Side-chain swaps in a minibinder for YusV

The starting design is a three-helix, 64-residue minibinder that sits against YusV, a putative siderophore transport system ATP-binding protein. All structures and binding outcomes here are computed predictions, with no measurements behind them.

Target sequence: MIEIDNLRLTRGGAPVLYGIDLRIPAQGIIAIIGPNGAGKSTLLHTVAGLIAPDAGHVTIEGRNIHAMTEAERALHLSVLTQSQGAVPRLSVAELIAFGRWPHHRGRPGPQDRAAIAEAIDRFELKPLLDREVESLSGGQKQRAYVAMAYAQTTPWMLLDEPLAALDPKYTRDIMDRLRGLTDRTVLLVLHDLAVAAMYADWVVGLKHGRVHCAGPWREVVTSEVLSDLYGVPLEVTETSVIWA

Starting design: PEELVEAVREFYKENAGGLFKDLVASVEDMVEDYVEDNGEDEDLDPDDAYVAGMDAFHVLVIRR

The binder's third helix lies across target Phe98, Trp101 and Pro102. On its second helix, Phe20 nestles among target Pro88, Leu90, Glu94 and Phe98 and makes a backbone hydrogen bond with target Arg89. Each step alters the template, the best design so far. Residues belong to the binder unless marked as the target's.

1. Problem: Loop residue Leu19 grazes target Arg89, Phe20 sits beside target Pro88, and Arg63 touches target Leu50 and Thr81. Evaluate the effect of Leu19→Ile, Phe20→Leu and Arg63→His on affinity. Solution: No discernible effect is predicted, and the template stays. Leu20 keeps the ring's contacts, suggesting that another hydrophobic residue can serve. Ile19 rests against target Arg89 and Arg9 pairs with target Glu70, perhaps offsetting backbone hydrogen bonds lost at positions 63 and 64.

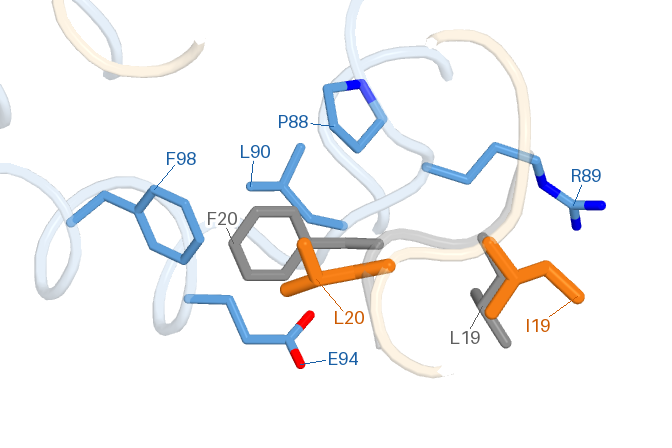
Phe20→Leu and Leu19→Ile near target Pro88, Arg89 and Phe98, with old side chains gray, new ones orange and target residues blue. Here and below, any dashes link polar atoms that lie close in one sampled model; only those that persist from model to model count as bonds in the text.

2. Problem: Tyr12 in the first helix, Ala16 in the following loop and Phe57 in the third helix touch target Pro88, Ala86 and Phe98, respectively. Do Tyr12→Phe, Ala16→Leu and Phe57→Tyr give better affinity than the template has? Solution: No, predicted affinity is far poorer. No reliable pose emerges. Crowding by leucine or a misplaced hydroxyl could contribute, but no swap is isolated.

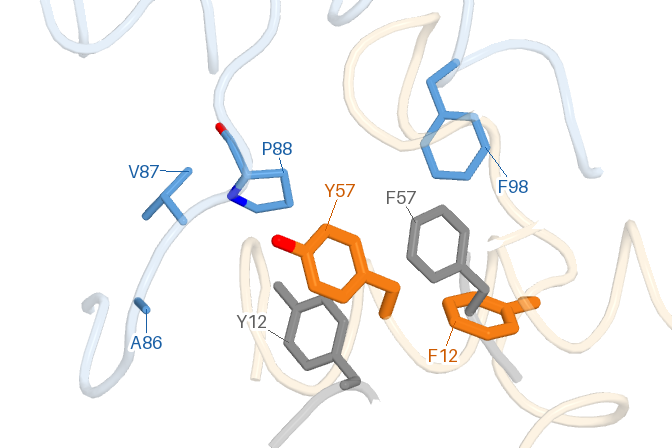
Phe57→Tyr and Tyr12→Phe, laid onto the template's pose near target Pro88 and Phe98.

3. Problem: Phe20 occupies the patch around target Leu90 and Phe98. What would you expect Phe20→Arg to do to binding strength, if anything? Solution: Probably weaken it, according to the prediction. The binder's placement becomes uncertain. This largely nonpolar patch likely accommodates a charge poorly, even with target Glu94 nearby.

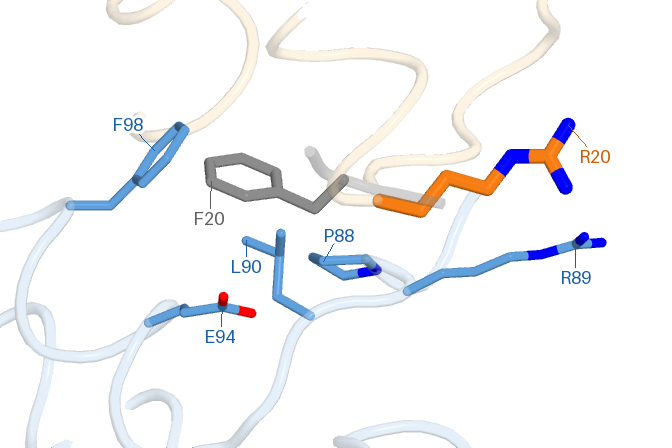
Phe20→Arg among target Pro88, Leu90, Glu94 and Phe98.

4. Problem: Tyr12 and second-helix Leu23 lean on target Pro88, while third-helix Val51 meets target Arg105. Evaluate the effect of Tyr12→Gln, Leu23→Ile and Val51→Ile on affinity. Solution: Predicted affinity decreases. Without a dependable structure, poorer packing around the target proline is only a possible explanation.

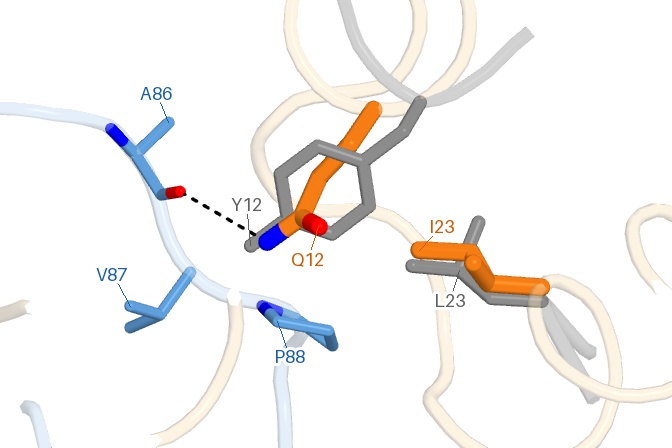
Tyr12→Gln and Leu23→Ile beside target Ala86, Val87 and Pro88.

5. Problem: His58, on the third helix, lies against target Phe98, Trp101 and Pro102. Does His58→Phe improve on the template's affinity? Solution: Yes, predicted affinity is far better, and this becomes the template. Phe58 keeps those neighbors and also reaches target Gly99. A nonpolar ring probably suits this aromatic pocket better than histidine, whose polar nitrogens are costly to bury.

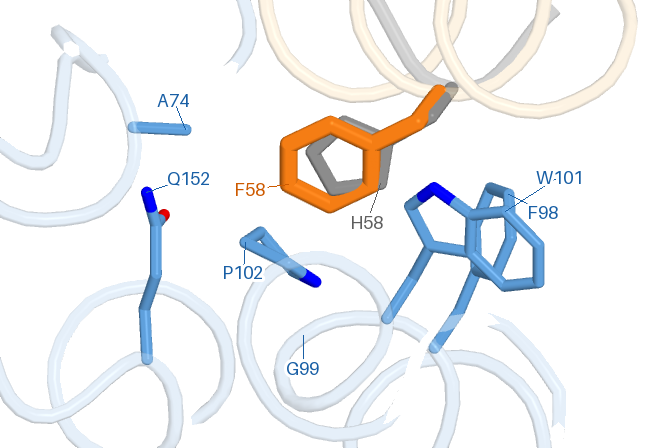
His58→Phe among target Phe98, Gly99, Trp101 and Pro102.

6. Problem: Neighboring Val59 touches target Glu70. Kindly say what Val59→Glu should do to binding strength, if anything. Solution: It is expected to weaken it. Glu59 puts a negative charge near target Glu70. That repulsion likely dominates, even though Arg63 no longer sits close to the similarly charged target Arg73.

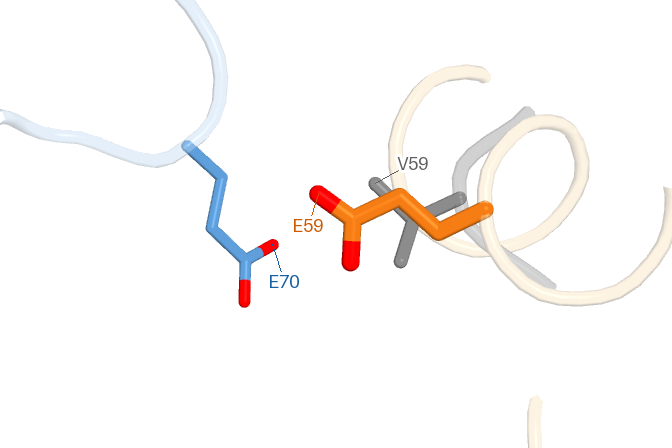
Val59→Glu beside target Glu70.

7. Problem: Tyr12 contacts target Pro88, while terminal Arg64 lies against target Ser83 and Tyr145, its backbone hydrogen-bonded to target Thr81. Evaluate the effect of Tyr12→Leu and Arg64→Gln on affinity. Solution: Computed affinity decreases. Leu12 makes no lasting contact, Gln64 shifts to target Gly85 and Val87, and Phe57 picks up target Pro88. The new contacts apparently fail to replace those of the larger side chains.

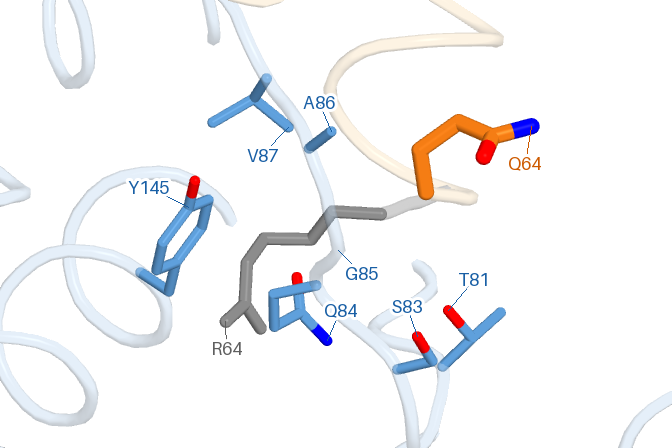
Arg64→Gln near target Thr81, Ser83, Gly85, Val87 and Tyr145.

8. Problem: Leu19 now rests on target Arg89, Phe58 fills the aromatic pocket, and Arg64 meets target Ser83 and Tyr145. Do Leu19→Ala, Phe58→Leu and Arg64→Lys give better affinity than the template has? Solution: No, modelled affinity is far poorer, and the pose is unresolved. Step 5 makes the lost ring a suspect, although all three swaps shrink a contacting side chain.

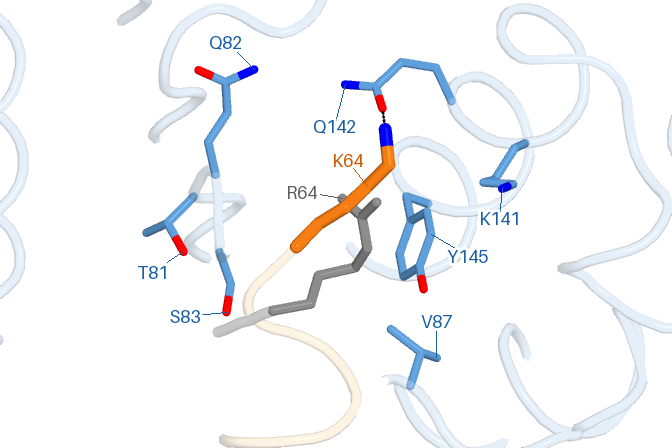
Arg64→Lys near target Thr81, Ser83 and Tyr145.

9. Problem: Phe20 occupies its patch and Lys21 brushes target Glu94. Tyr50 lies on target Trp101, while Asp55 hydrogen-bonds to that residue and pairs with target Arg105. What would you expect Phe20→Met, Lys21→Leu, Tyr50→Phe and Asp55→Met to do to binding? Solution: They are predicted to weaken it greatly. No trustworthy complex results. Methionine cannot reproduce Asp55's salt bridge, which is one plausible cost among several.

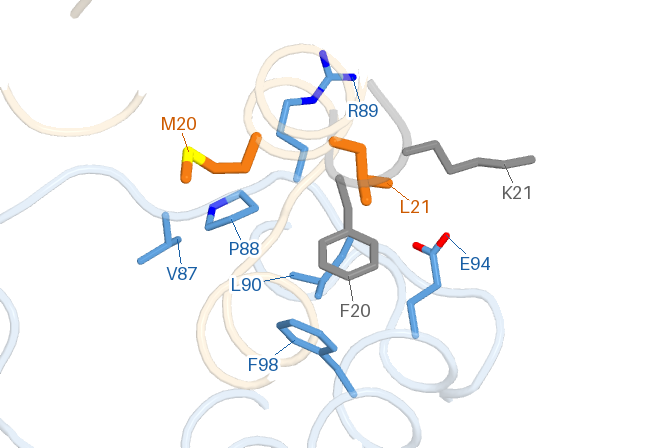
Phe20→Met and Lys21→Leu, laid onto the template's pose near target Pro88, Glu94 and Phe98.

10. Problem: Phe20, Phe57, Phe58 and Val61 all touch target Phe98. Evaluate the effect of Phe20→Ile, Phe57→Ile, Phe58→Lys and Val61→Trp on affinity. Solution: Predicted affinity decreases sharply, and the binder finds no convincing position. Removing three rings while adding charge and bulk probably disrupts the hydrophobic cluster.

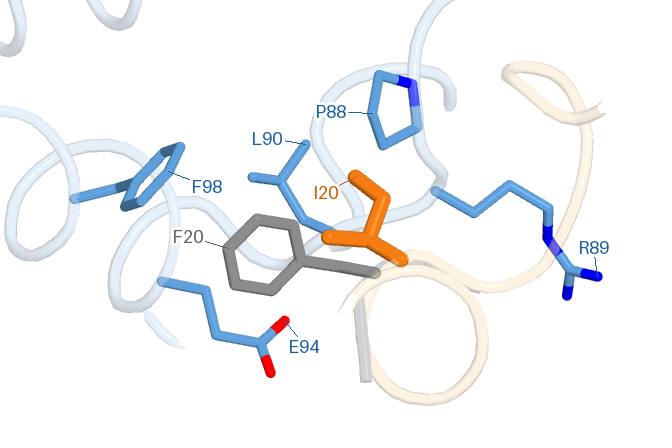
Phe20→Ile, laid onto the template's pose near target Pro88, Leu90 and Phe98.

11. Problem: Asp47, early in the third helix, has no steady partner. At the far end, Arg63 contacts target Leu50 and Thr81, pairs with target Glu70 and lies near target Arg73. Do Asp47→Glu and Arg63→Tyr improve on the template's affinity? Solution: Yes, predicted affinity is better, and both swaps carry forward. The longer Glu47 forms a salt bridge with target Arg107. Tyr63 keeps the contacts with target Leu50 and Thr81 and adds target Val79, shedding both the salt bridge and the repulsion. Either swap could supply the gain.

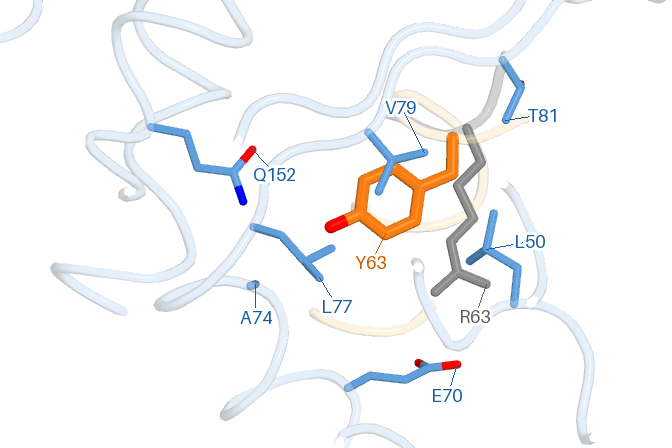
Arg63→Tyr near target Leu50, Glu70, Val79 and Thr81.

12. Problem: Phe58 sits in the aromatic pocket, and Tyr63 covers target Leu50 and Val79. Kindly say what Phe58→His and Tyr63→Arg should do to binding, if anything. Solution: They are expected to weaken it greatly. Arg63 loses target Val79, and Val61 loses target Pro88. His58 touches the same residues as phenylalanine, so, given step 5, its polarity probably matters more than its reach.

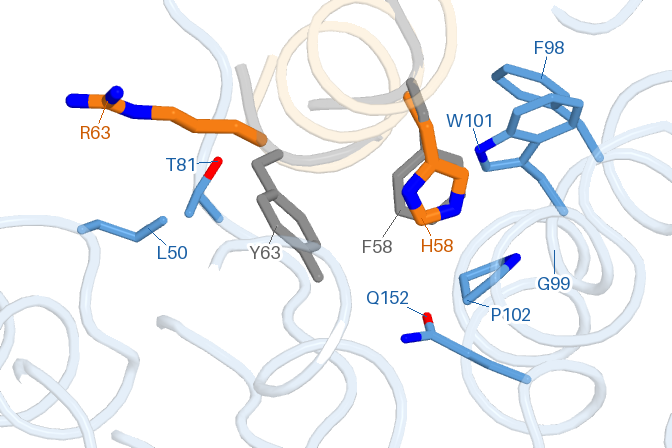
Tyr63→Arg and Phe58→His near target Leu50, Thr81, Phe98 and Trp101.

13. Problem: Phe20 and Leu23 meet target Pro88, Glu47 pairs with target Arg107, and Phe58 fills its pocket. Evaluate the effect of Phe20→Met, Leu23→Ile, Glu47→Gln and Phe58→Met on affinity. Solution: Computed affinity decreases steeply. Ile23 keeps its contact, but Met20 loses target Glu94, Gln47 the salt bridge, and Met58 target Pro102. Phe57 and Val61 also leave target Phe98. The central cluster seems to loosen, outweighing new contacts at Tyr63 and Arg64.

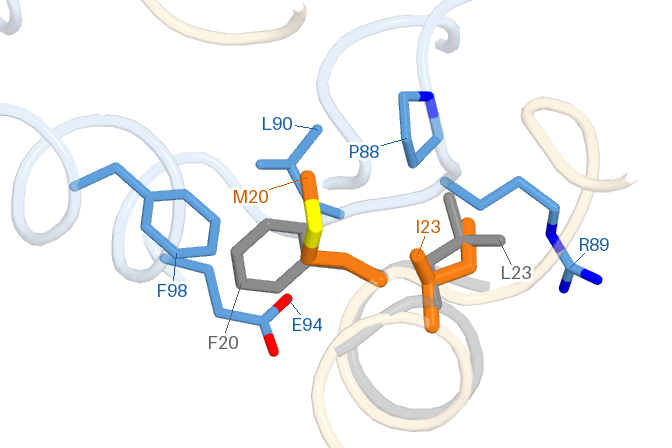
Phe20→Met and Leu23→Ile near target Pro88, Leu90 and Phe98.

14. Problem: Gly18 makes a backbone hydrogen bond with target Arg89, which Leu19 also touches. Phe58 occupies its pocket, and Val59 meets target Glu70. Do Gly18→Glu, Leu19→Asp, Phe58→Trp and Val59→Phe give better affinity than the template has? Solution: Yes, predicted affinity is better, and all four enter the template. Glu18 keeps the backbone bond, Asp19 only skims target Arg89, and Phe59 stays on target Glu70. Trp58 adds target Ala74 and Gln152 and hydrogen-bonds to the backbone of target Phe98, while Lys21 pairs with target Glu94. Fuller packing and complementary charge may both help.

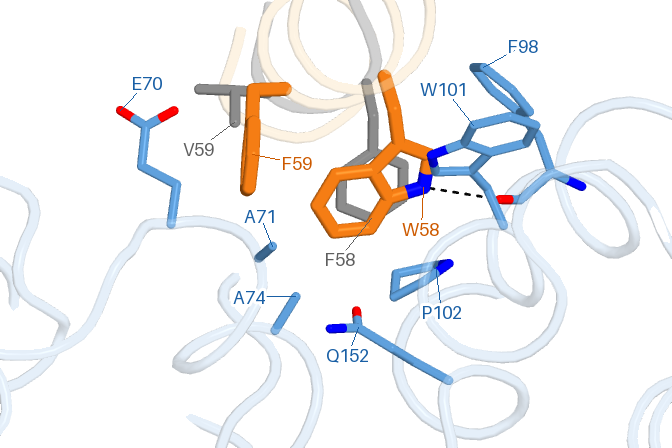
Phe58→Trp and Val59→Phe near target Glu70, Ala74, Phe98 and Gln152.

15. Problem: Trp58 spans the pocket out to target Ala74 and Gln152, while second-helix Val31 and third-helix Leu60 make no consistent target contact. What would you expect Val31→Ala, Trp58→Phe and Leu60→Ala to do to binding, if anything? Solution: They are predicted to strengthen it, and all are kept. Phe58 gives up tryptophan's extra contacts, and Asp55 packs less against target Arg105. Meanwhile, Arg9 pairs with target Glu70, and Arg64 engages target Ser83 and Gly85. The alanines may let the helices settle differently, but the contacts do not clearly explain the gain.

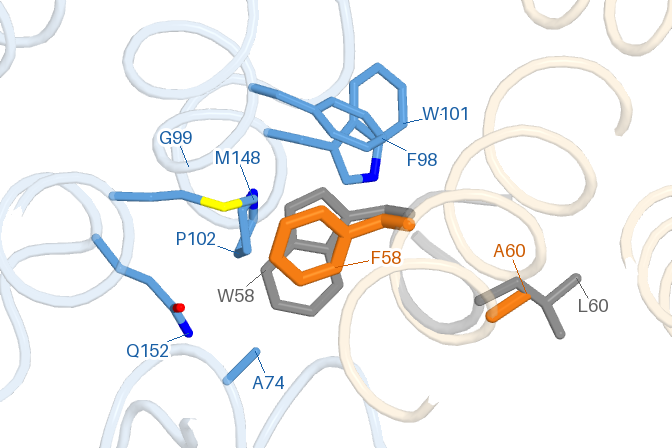
Trp58→Phe and Leu60→Ala, with target Ala74, Phe98, Trp101 and Pro102.

The design from step 15 is the best overall, with far better predicted binding than the start: PEELVEAVREFYKENAGEDFKDLVASVEDMAEDYVEDNGEDEDLDPEDAYVAGMDAFFFAVIYR

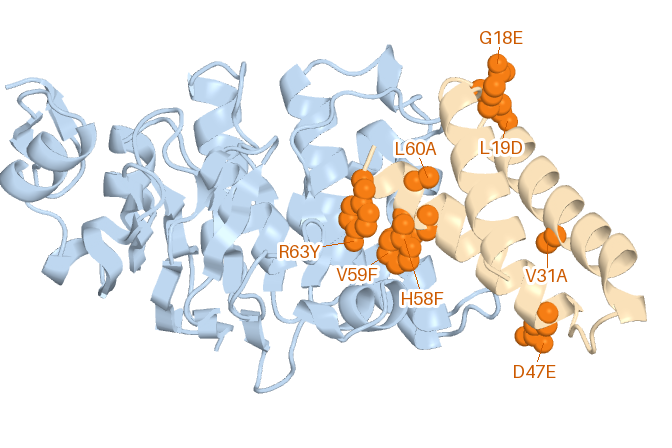
The final complex, with the target pale blue, the binder pale orange and side chains that differ from the start as orange spheres.

The predictions favor a hydrophobic center around target Phe98, Trp101 and Pro102. The clearest preference is at binder position 58, where phenylalanine far outperforms histidine and tryptophan also appears in an improved design. Phe57 and Val61 complete this cluster. Position 20 suits phenylalanine or perhaps leucine, with Tyr12 and Leu23 alongside on target Pro88.

Around that center, the favored design pairs Glu47, Asp55 and Asp19 with target Arg107, Arg105 and Arg89, and Arg9 and Lys21 with target Glu70 and Glu94. It also sets Phe59 against target Glu70, Ala71 and Ala74, Tyr63 against target Leu50 and Val79, and Arg64 beside target Ser83. These features are less certain, since none is tested alone.

The predictions argue against arginine at position 20 and glutamate at 59. Leucine, methionine or lysine at 58, and replacements for Tyr12, also look best avoided, although that evidence comes only from combined swaps.